# Antibody variants against the VdtX carrier domain

The target was the carrier domain of the highly reducing polyketide synthase VdtX from *Byssochlamys spectabilis*.

Target sequence: PSATQFVSLEIARWVFDLLMKPVDDDSEIDLSRSLVDVGLDSLAAVEMRSWLKSSLGLDISVLEIMASPSLAAMGEHVIREL

Starting antibody Fv (each chain numbered sequentially): VH: QVQLVQSGAEVKKPGASVKVSCKASGYTFTSYNIEWVRQAPRQGLEWMGEIIPILDFTRLNQKFKDRVTMTRDTSTSTVYMELSSLRSEDTAVYYCARSRLRRPADYWGQGTLVTVSS VL: DIVMTQTPLSLSVTPGQPASISCRSSQSLQGLRARIRLYWYLHKPGQPPQLLIYEVSNRFSGVPDRFSGSGSGTDFTLKISRVEAEDVGVYYCMQGLQLPRTFGGGTKVEIK

The two are predicted to dock like this:
Amino acid sequence: PSATQFVSLEIARWVFDLLMKPVDDDSEIDLSRSLVDVGLDSLAAVEMRSWLKSSLGLDISVLEIMASPSLAAMGEHVIREL
Amino acid sequence: QVQLVQSGAEVKKPGASVKVSCKASGYTFTSYNIEWVRQAPRQGLEWMGEIIPILDFTRLNQKFKDRVTMTRDTSTSTVYMELSSLRSEDTAVYYCARSRLRRPADYWGQGTLVTVSS
Amino acid sequence: DIVMTQTPLSLSVTPGQPASISCRSSQSLQGLRARIRLYWYLHKPGQPPQLLIYEVSNRFSGVPDRFSGSGSGTDFTLKISRVEAEDVGVYYCMQGLQLPRTFGGGTKVEIK
């Protein structure tokens, strides 16, 4: 997988794990969906911001997380900031 | 099947460096992380850090951050851990193990004994 | 760093008898809506460590059902319902909530 695809999938898994709907098969993950469409709310976005900071050293704001047009776009954003 | 094969045992003097390799096979190398754990004689397991090969990104135990370098070669599916400024207390078996960001290490290498003695 | 404390340090068990190992963390491993990142490993003589239990209670592939895990918060338990000769080794709990990952001090299980 590409670096962008890798990160997009890890973010998707993080969200699905938080929602108690874990996914083990990458083929079940639609990276064109937005974070809000997969079920991320503003409280969860605060948690994601913290997770990205602790895991990758990145501080991406809650607004930027919530506004991301897709999981793929979120992965691109993360790669850009590394 | 998943396999991690490490380089052989090493004997070093205090102040030297050691570089241990870990060659992965049986899975897509760039889809997983590799972490390093060591065990000194008659002691427990100690996490040293991990590398995310696709990102070339490392997350290190603060205890070792000034002495440990982790690198990888995606063309040979191999990661390396280099520990510098060796001391006698660094005598240990060093393990590599496969993991993911939110998953524990599931498959481990056979271990590499590093002995530091004067 | 999260300190993981295991008791006992060692167990000597008659074959076929149960064994129980306790692991305590210095802070709660309970995440908000997230899975509990508590794991158990077995380190057999002459072999690398092997994963037994992930996320408190789930057996890893190939692990016999005589192994079970339970617990929440700061208090976790690994149980072996009927200890067999191949179960000899040192058992470690490990937390995956924070970096650095930290292991318990280990519990040596022997057959008497």

All structures and outcomes described here were predicted computationally, and none was tested by experiment.

## Heavy-chain I52V

With I52V engineered into CDR-H2, the antibody was predicted to be a looser partner for the target than the starting design, which served as the first template. Heavy-chain Ile52 lay against target Phe6, and valine kept that contact, while heavy-chain Asn-free CDR-H3 residue Arg102 added a contact with target Asp17. Valine is one carbon smaller and may have covered the aromatic ring less fully. Isoleucine was retained.

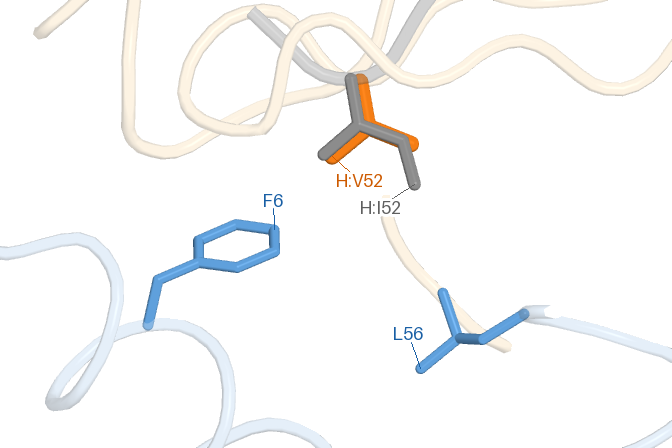
Heavy-chain I52V beside target Phe6 and Leu56, with the old side chain in gray, the new one in orange and target residues in blue. Throughout, dashed lines are the polar contacts of just the one model drawn; the discussion ignores those that don't recur across predictions.

## Heavy-chain R59N

With R59N, predicted binding came out stronger than for the template. Heavy-chain Arg59, in CDR-H2, had only grazed target Ser55, whereas asparagine formed a hydrogen bond to its backbone. Heavy-chain Leu55 also gained contact with target Phe6. A short amide probably suited this backbone site better than a long, flexible cation. The variant became the template.

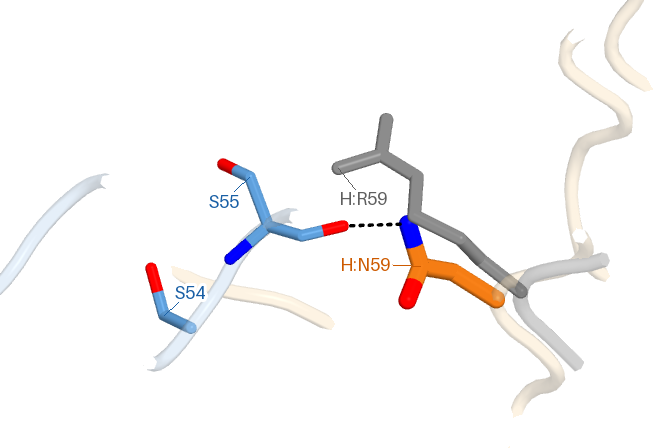
Heavy-chain R59N with target Ser54 and Ser55.

## Light-chain G31Q

The modelled interaction was reinforced by G31Q in CDR-L1. Light-chain Gly31 had made no stable contact, but glutamine reached target Glu47. Elsewhere, heavy-chain Arg100 settled against target Glu10 and formed a salt bridge with it, and heavy-chain Leu101 exchanged packing against target Trp51 for Phe6. The benefit could have come from the added side chain, from these distant adjustments, or from a loop made less flexible by the loss of glycine. G31Q joined R59N in the template.

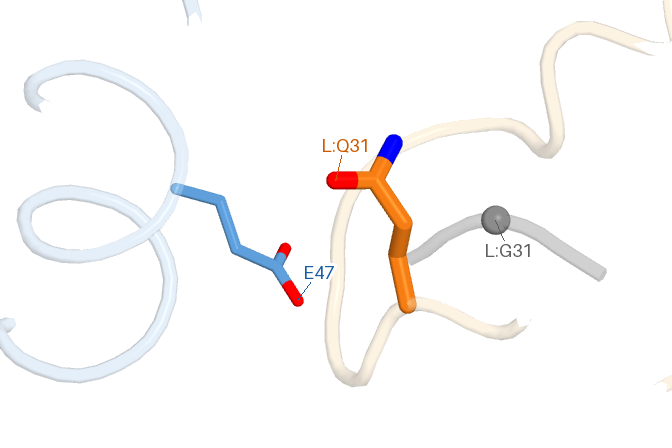
Light-chain G31Q with target Glu47.

## Heavy-chain R102K

The predicted effect of R102K on binding was essentially null. In CDR-H3, heavy-chain Arg102 had formed a salt bridge with target Asp17 and lain against Trp14, Trp51 and the similarly charged Arg13. Lysine kept only Trp14 as a partner, adding a hydrogen bond to its backbone. Among other shifts, heavy-chain Arg103 gained a salt bridge with target Asp24, and light-chain Gln31 left target Glu47. Gains and losses apparently balanced, and the template was kept.

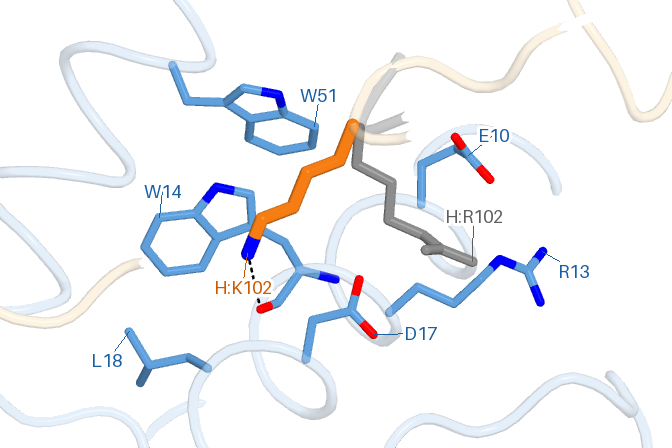
Heavy-chain R102K among target Arg13, Trp14, Asp17 and Trp51.

## Light-chain L32F

Under L32F, computed binding to the target was worse. Light-chain Leu32 had engaged target Glu47 through a backbone hydrogen bond. Phenylalanine rested against target Leu43 and Glu47 but lacked that bond, and the backbone hydrogen bond between heavy-chain Leu101 and target Glu10 also disappeared. The bulky ring seemed to gain surface contact at the expense of well-placed polar interactions, and it was not adopted.

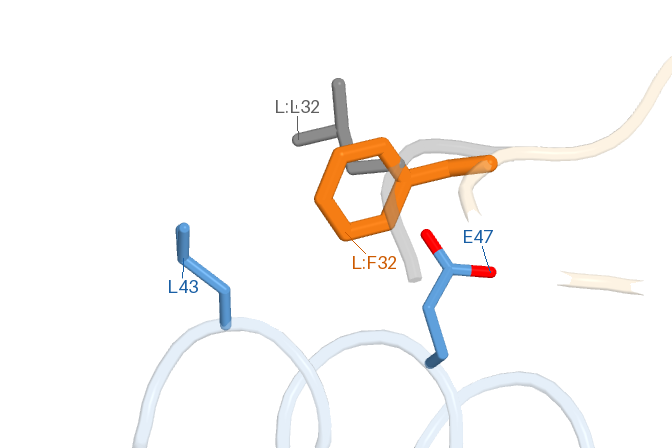
Light-chain L32F with target Leu43 and Glu47.

## Heavy-chain L101F

Predicted affinity was largely unaltered by L101F. Heavy-chain Leu101, in CDR-H3, had touched target Phe6, Glu10 and Leu56, with backbone hydrogen bonds to Glu10 and Trp51. Phenylalanine met target Phe6, Glu10, Trp51 and Ser55 without those bonds, while heavy-chain Arg102 lost its close approach to target Arg13. This partly aromatic surface appeared to accommodate a larger hydrophobic residue without rewarding it. Leucine stayed.

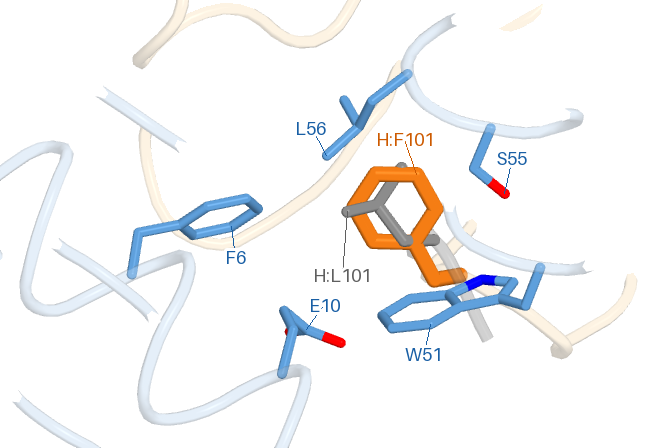
Heavy-chain L101F among target Phe6, Glu10, Trp51, Ser55 and Leu56.

## Heavy-chain R102N

Once R102N was introduced, the antibody was predicted to be a tighter partner. Asparagine stayed against target Trp14 and replaced the salt bridge to Asp17 with a hydrogen bond, giving up the contacts with Arg13 and Trp51. Heavy-chain Leu101 now leaned on target Trp51 instead of Phe6 and Leu56, and light-chain Arg35 reached target Leu18.

A neutral amide plausibly avoided repulsion from target Arg13 while still engaging Asp17. Lysine had also escaped Arg13, but it had lost Asp17 and brought no gain. The template became heavy-chain R59N+R102N with light-chain G31Q.

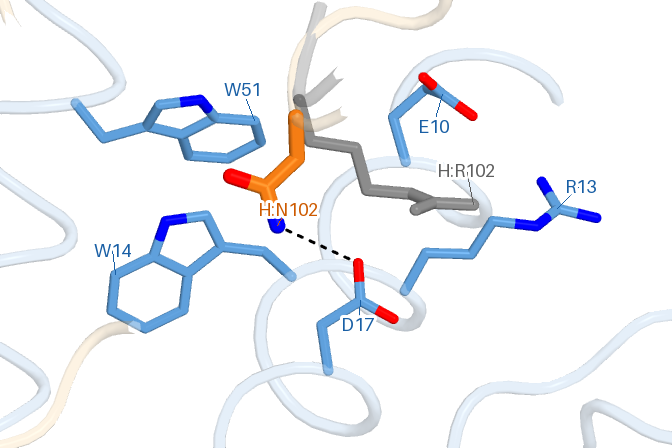
Heavy-chain R102N among target Arg13, Trp14, Asp17 and Trp51.

## Heavy-chain Y32R

With Y32R, modelled binding came out about equal to that of the template. Tyrosine and arginine alike only brushed target Phe6 from this CDR-H1 position. Heavy-chain Ser31 and Leu55 gained contacts with target Pro1 and Leu82, respectively, while heavy-chain Arg100 lost its packing against target Glu10. The position seemed too peripheral for the new charge to matter, and tyrosine was kept.

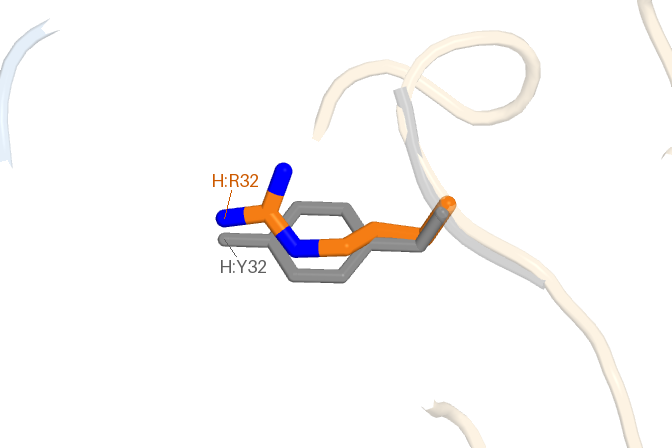
Heavy-chain Y32R, with no target residue near enough to be drawn.

## Heavy-chain N59L

The predicted interaction was undermined by N59L. Leucine lay against target Ser55 and Leu56, but its side chain could not reproduce the hydrogen bond from heavy-chain Asn59 to the Ser55 backbone. Contacts elsewhere with target Trp51, Glu47 and Leu18 also lapsed, although light-chain Arg35 gained a hydrogen bond to the backbone of target Asp17. Asparagine had now outperformed both arginine and the similarly sized leucine, which suggested that its hydrogen bond mattered. It remained in the template.

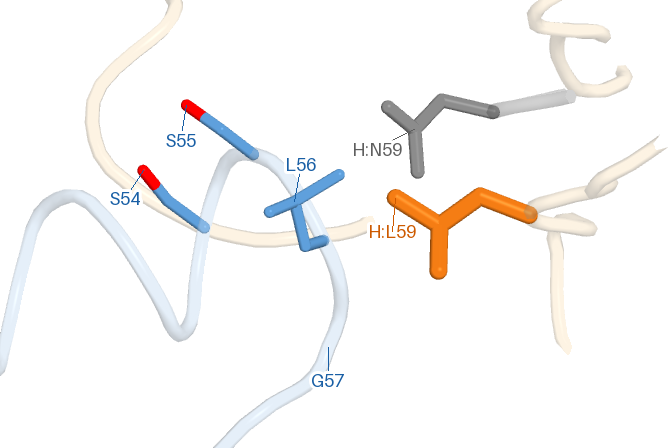
Heavy-chain N59L with target Ser54, Ser55, Leu56 and Gly57.

## Heavy-chain S31W

The computed effect of S31W on binding was unfavorable. Heavy-chain Ser31, in CDR-H1, had made only glancing contact with target Pro1, Phe6 and Asp26. Tryptophan settled against Pro1, while light-chain Arg35 lost target Leu18. A large ring may have gained little from a potentially mobile chain end, but the contacts did not clearly explain the decline. The mutation was dropped.

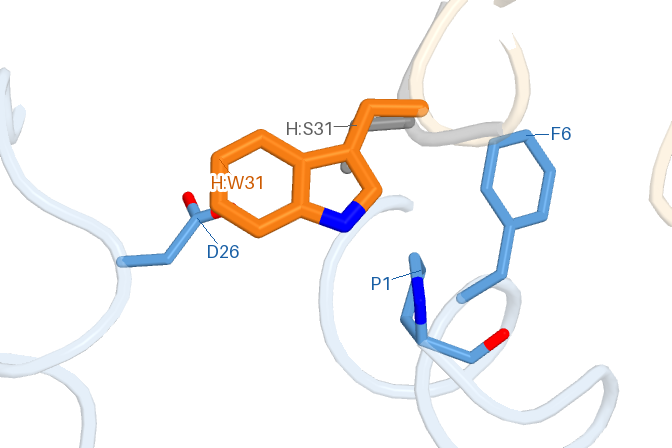
Heavy-chain S31W with target Pro1, Phe6 and Asp26.

## Heavy-chain T28L

Under T28L, predicted binding was practically unaffected. Heavy-chain Thr28 had scarcely reached target Pro1, and leucine made fuller contact with it while leaving the rest of the interface as it was. As with S31W, adding hydrophobic bulk against the start of the target chain brought no benefit. The template did not change.

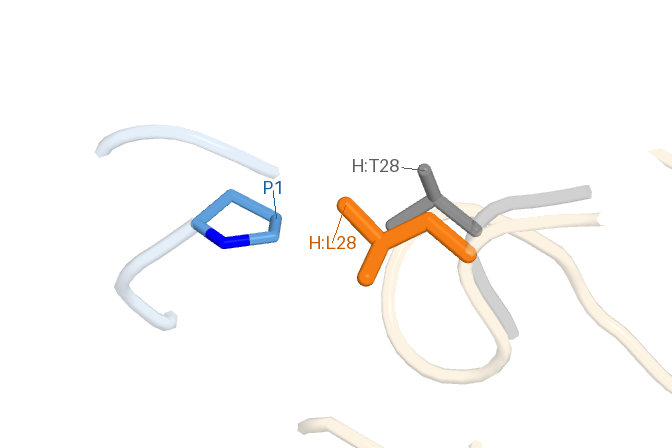
Heavy-chain T28L with target Pro1.

## Heavy-chain R103I

Expected affinity was compromised by R103I. Heavy-chain Arg103, in CDR-H3, had formed a salt bridge with target Asp17 while lying near the positive Arg13, whereas isoleucine made no lasting contact. Target Glu10 also lost its salt bridge with heavy-chain Arg100 and its backbone hydrogen bond with heavy-chain Leu101. New contacts, including a salt bridge from light-chain Arg37 to target Asp17, apparently did not compensate. Either the local loss or the disturbance at Glu10 could have been responsible. Arginine was retained.

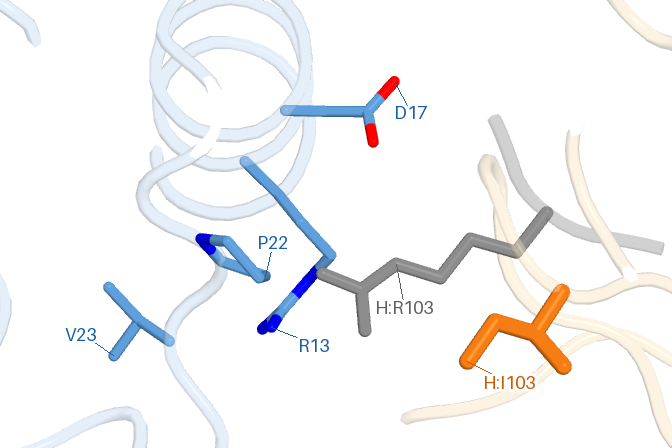
Heavy-chain R103I with target Arg13, Asp17, Pro22 and Val23.

## Heavy-chain R100H

With R100H built into CDR-H3, the antibody was modelled as a looser partner. Heavy-chain Arg100 had lain along target Glu10 and Arg13, forming a salt bridge with the former. Histidine, shorter and mostly neutral, still touched Glu10 but offered a hydrogen bond in place of the charge pair. Heavy-chain Asn102 also lost its hydrogen bond to target Asp17. The attraction to Glu10 seemed worth the proximity to Arg13, and arginine stayed.

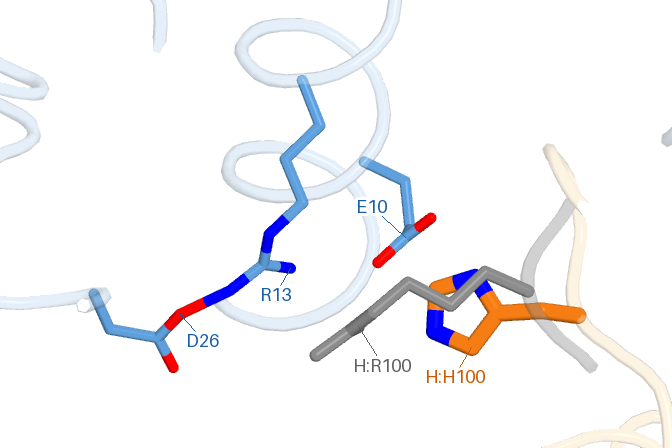
Heavy-chain R100H with target Glu10, Arg13 and Asp26.

## Heavy-chain R103H

With R103H, predicted binding came out roughly level with the template. Like isoleucine, histidine made no stable target contact, so the salt bridge from heavy-chain Arg103 to target Asp17 appeared dispensable. This time, although heavy-chain Arg100 lost packing against target Glu10, their salt bridge survived, as did the backbone hydrogen bond of heavy-chain Leu101. The comparison suggested that the β-branched isoleucine had done its harm by disturbing the loop's hold on Glu10. R103H was not carried forward.

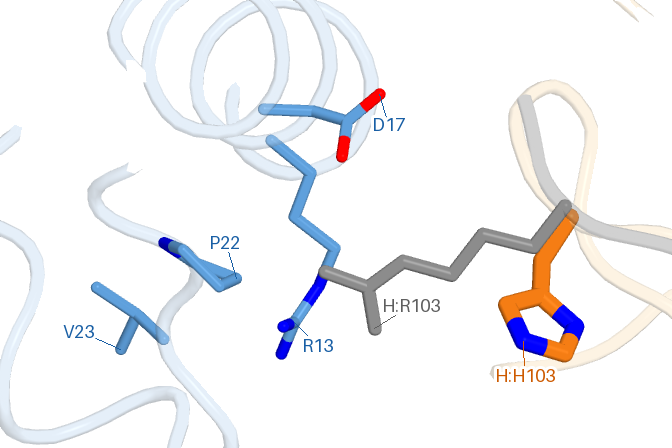
Heavy-chain R103H with target Arg13, Asp17, Pro22 and Val23.

## Light-chain L32N

The computed interaction was essentially undisturbed by L32N. Asparagine preserved the backbone hydrogen bond that light-chain Leu32 had made with target Glu47, and heavy-chain Leu55 gained contact with target Leu82. Together with L32F, tested on an earlier template, this suggested that keeping the backbone bond mattered more here than side-chain hydrophobicity. Leucine remained.

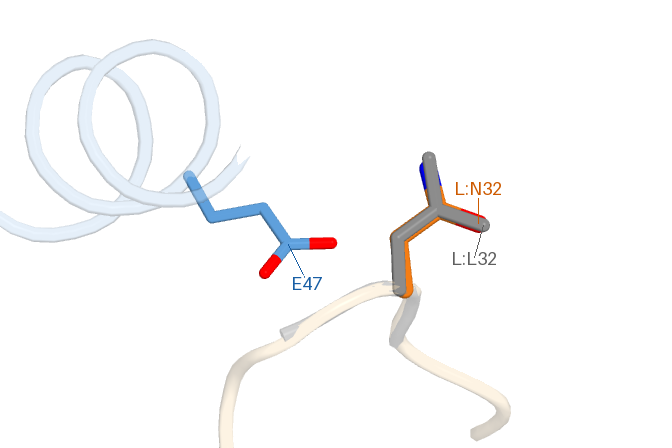
Light-chain L32N with target Glu47.

## Heavy-chain I54V

Predicted affinity was about the same after I54V. Heavy-chain Ile54, in CDR-H2, had touched target Ser2, Ala3 and Phe6, whereas valine kept only Phe6. The contacts nearest the start of the target chain therefore seemed to contribute little, and the same trimming that had been costly at heavy-chain position 52 was tolerated here. The template was kept.

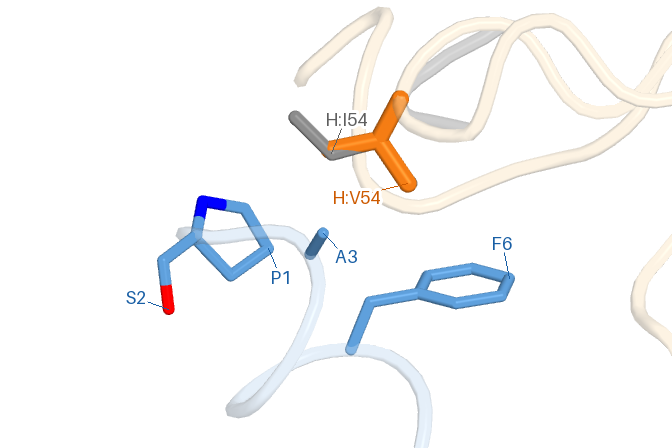
Heavy-chain I54V with target Pro1, Ser2, Ala3 and Phe6.

## Heavy-chain R59N+R102N with light-chain G31Q

The best design combined heavy-chain R59N+R102N with light-chain G31Q. It was predicted to bind far better than the starting antibody, and its interface was modelled with confidence.

Final sequence: VH: QVQLVQSGAEVKKPGASVKVSCKASGYTFTSYNIEWVRQAPRQGLEWMGEIIPILDFTNLNQKFKDRVTMTRDTSTSTVYMELSSLRSEDTAVYYCARSRLNRPADYWGQGTLVTVSS VL: DIVMTQTPLSLSVTPGQPASISCRSSQSLQQLRARIRLYWYLHKPGQPPQLLIYEVSNRFSGVPDRFSGSGSGTDFTLKISRVEAEDVGVYYCMQGLQLPRTFGGGTKVEIK

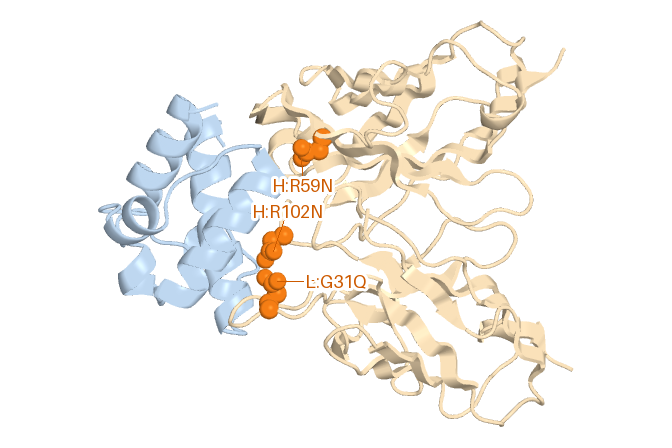
The final complex, with the target in pale blue, the antibody in pale orange and the side chains that differ from the start as orange spheres.

In CDR-H2, the predictions favored a hydrophobic patch with a short polar residue beside it. Heavy-chain Ile52, Ile54 and Leu55 covered target Phe6, with isoleucine preferred over valine at position 52, and heavy-chain Phe57 met target Leu56 and Leu82. Positions 55 and 57 were never varied. At heavy-chain position 59, the preferred residue was an asparagine bonded to the backbone of target Ser55.

In CDR-H3, they favored side chains matched to the alternating charges of target Glu10, Arg13 and Asp17. On the heavy chain, this meant arginine at position 100 to pair with Glu10, leucine or phenylalanine at 101 against target Trp51, neutral asparagine at 102 for target Trp14 and Asp17, and arginine or histidine at 103. In CDR-L1, they favored light-chain Gln31 against target Glu47, with leucine or asparagine at position 32 preserving the backbone hydrogen bond. Light-chain Arg33, Ala34 and Arg35, which were not varied, extended this side of the interface, with Arg33 paired to target Asp41.

The predictions argued against trading hydrogen bonds for hydrophobic contact at heavy-chain position 59 or light-chain position 32, and against mutations that broke the salt bridge to target Glu10. Added bulk facing target Pro1 was at best neutral.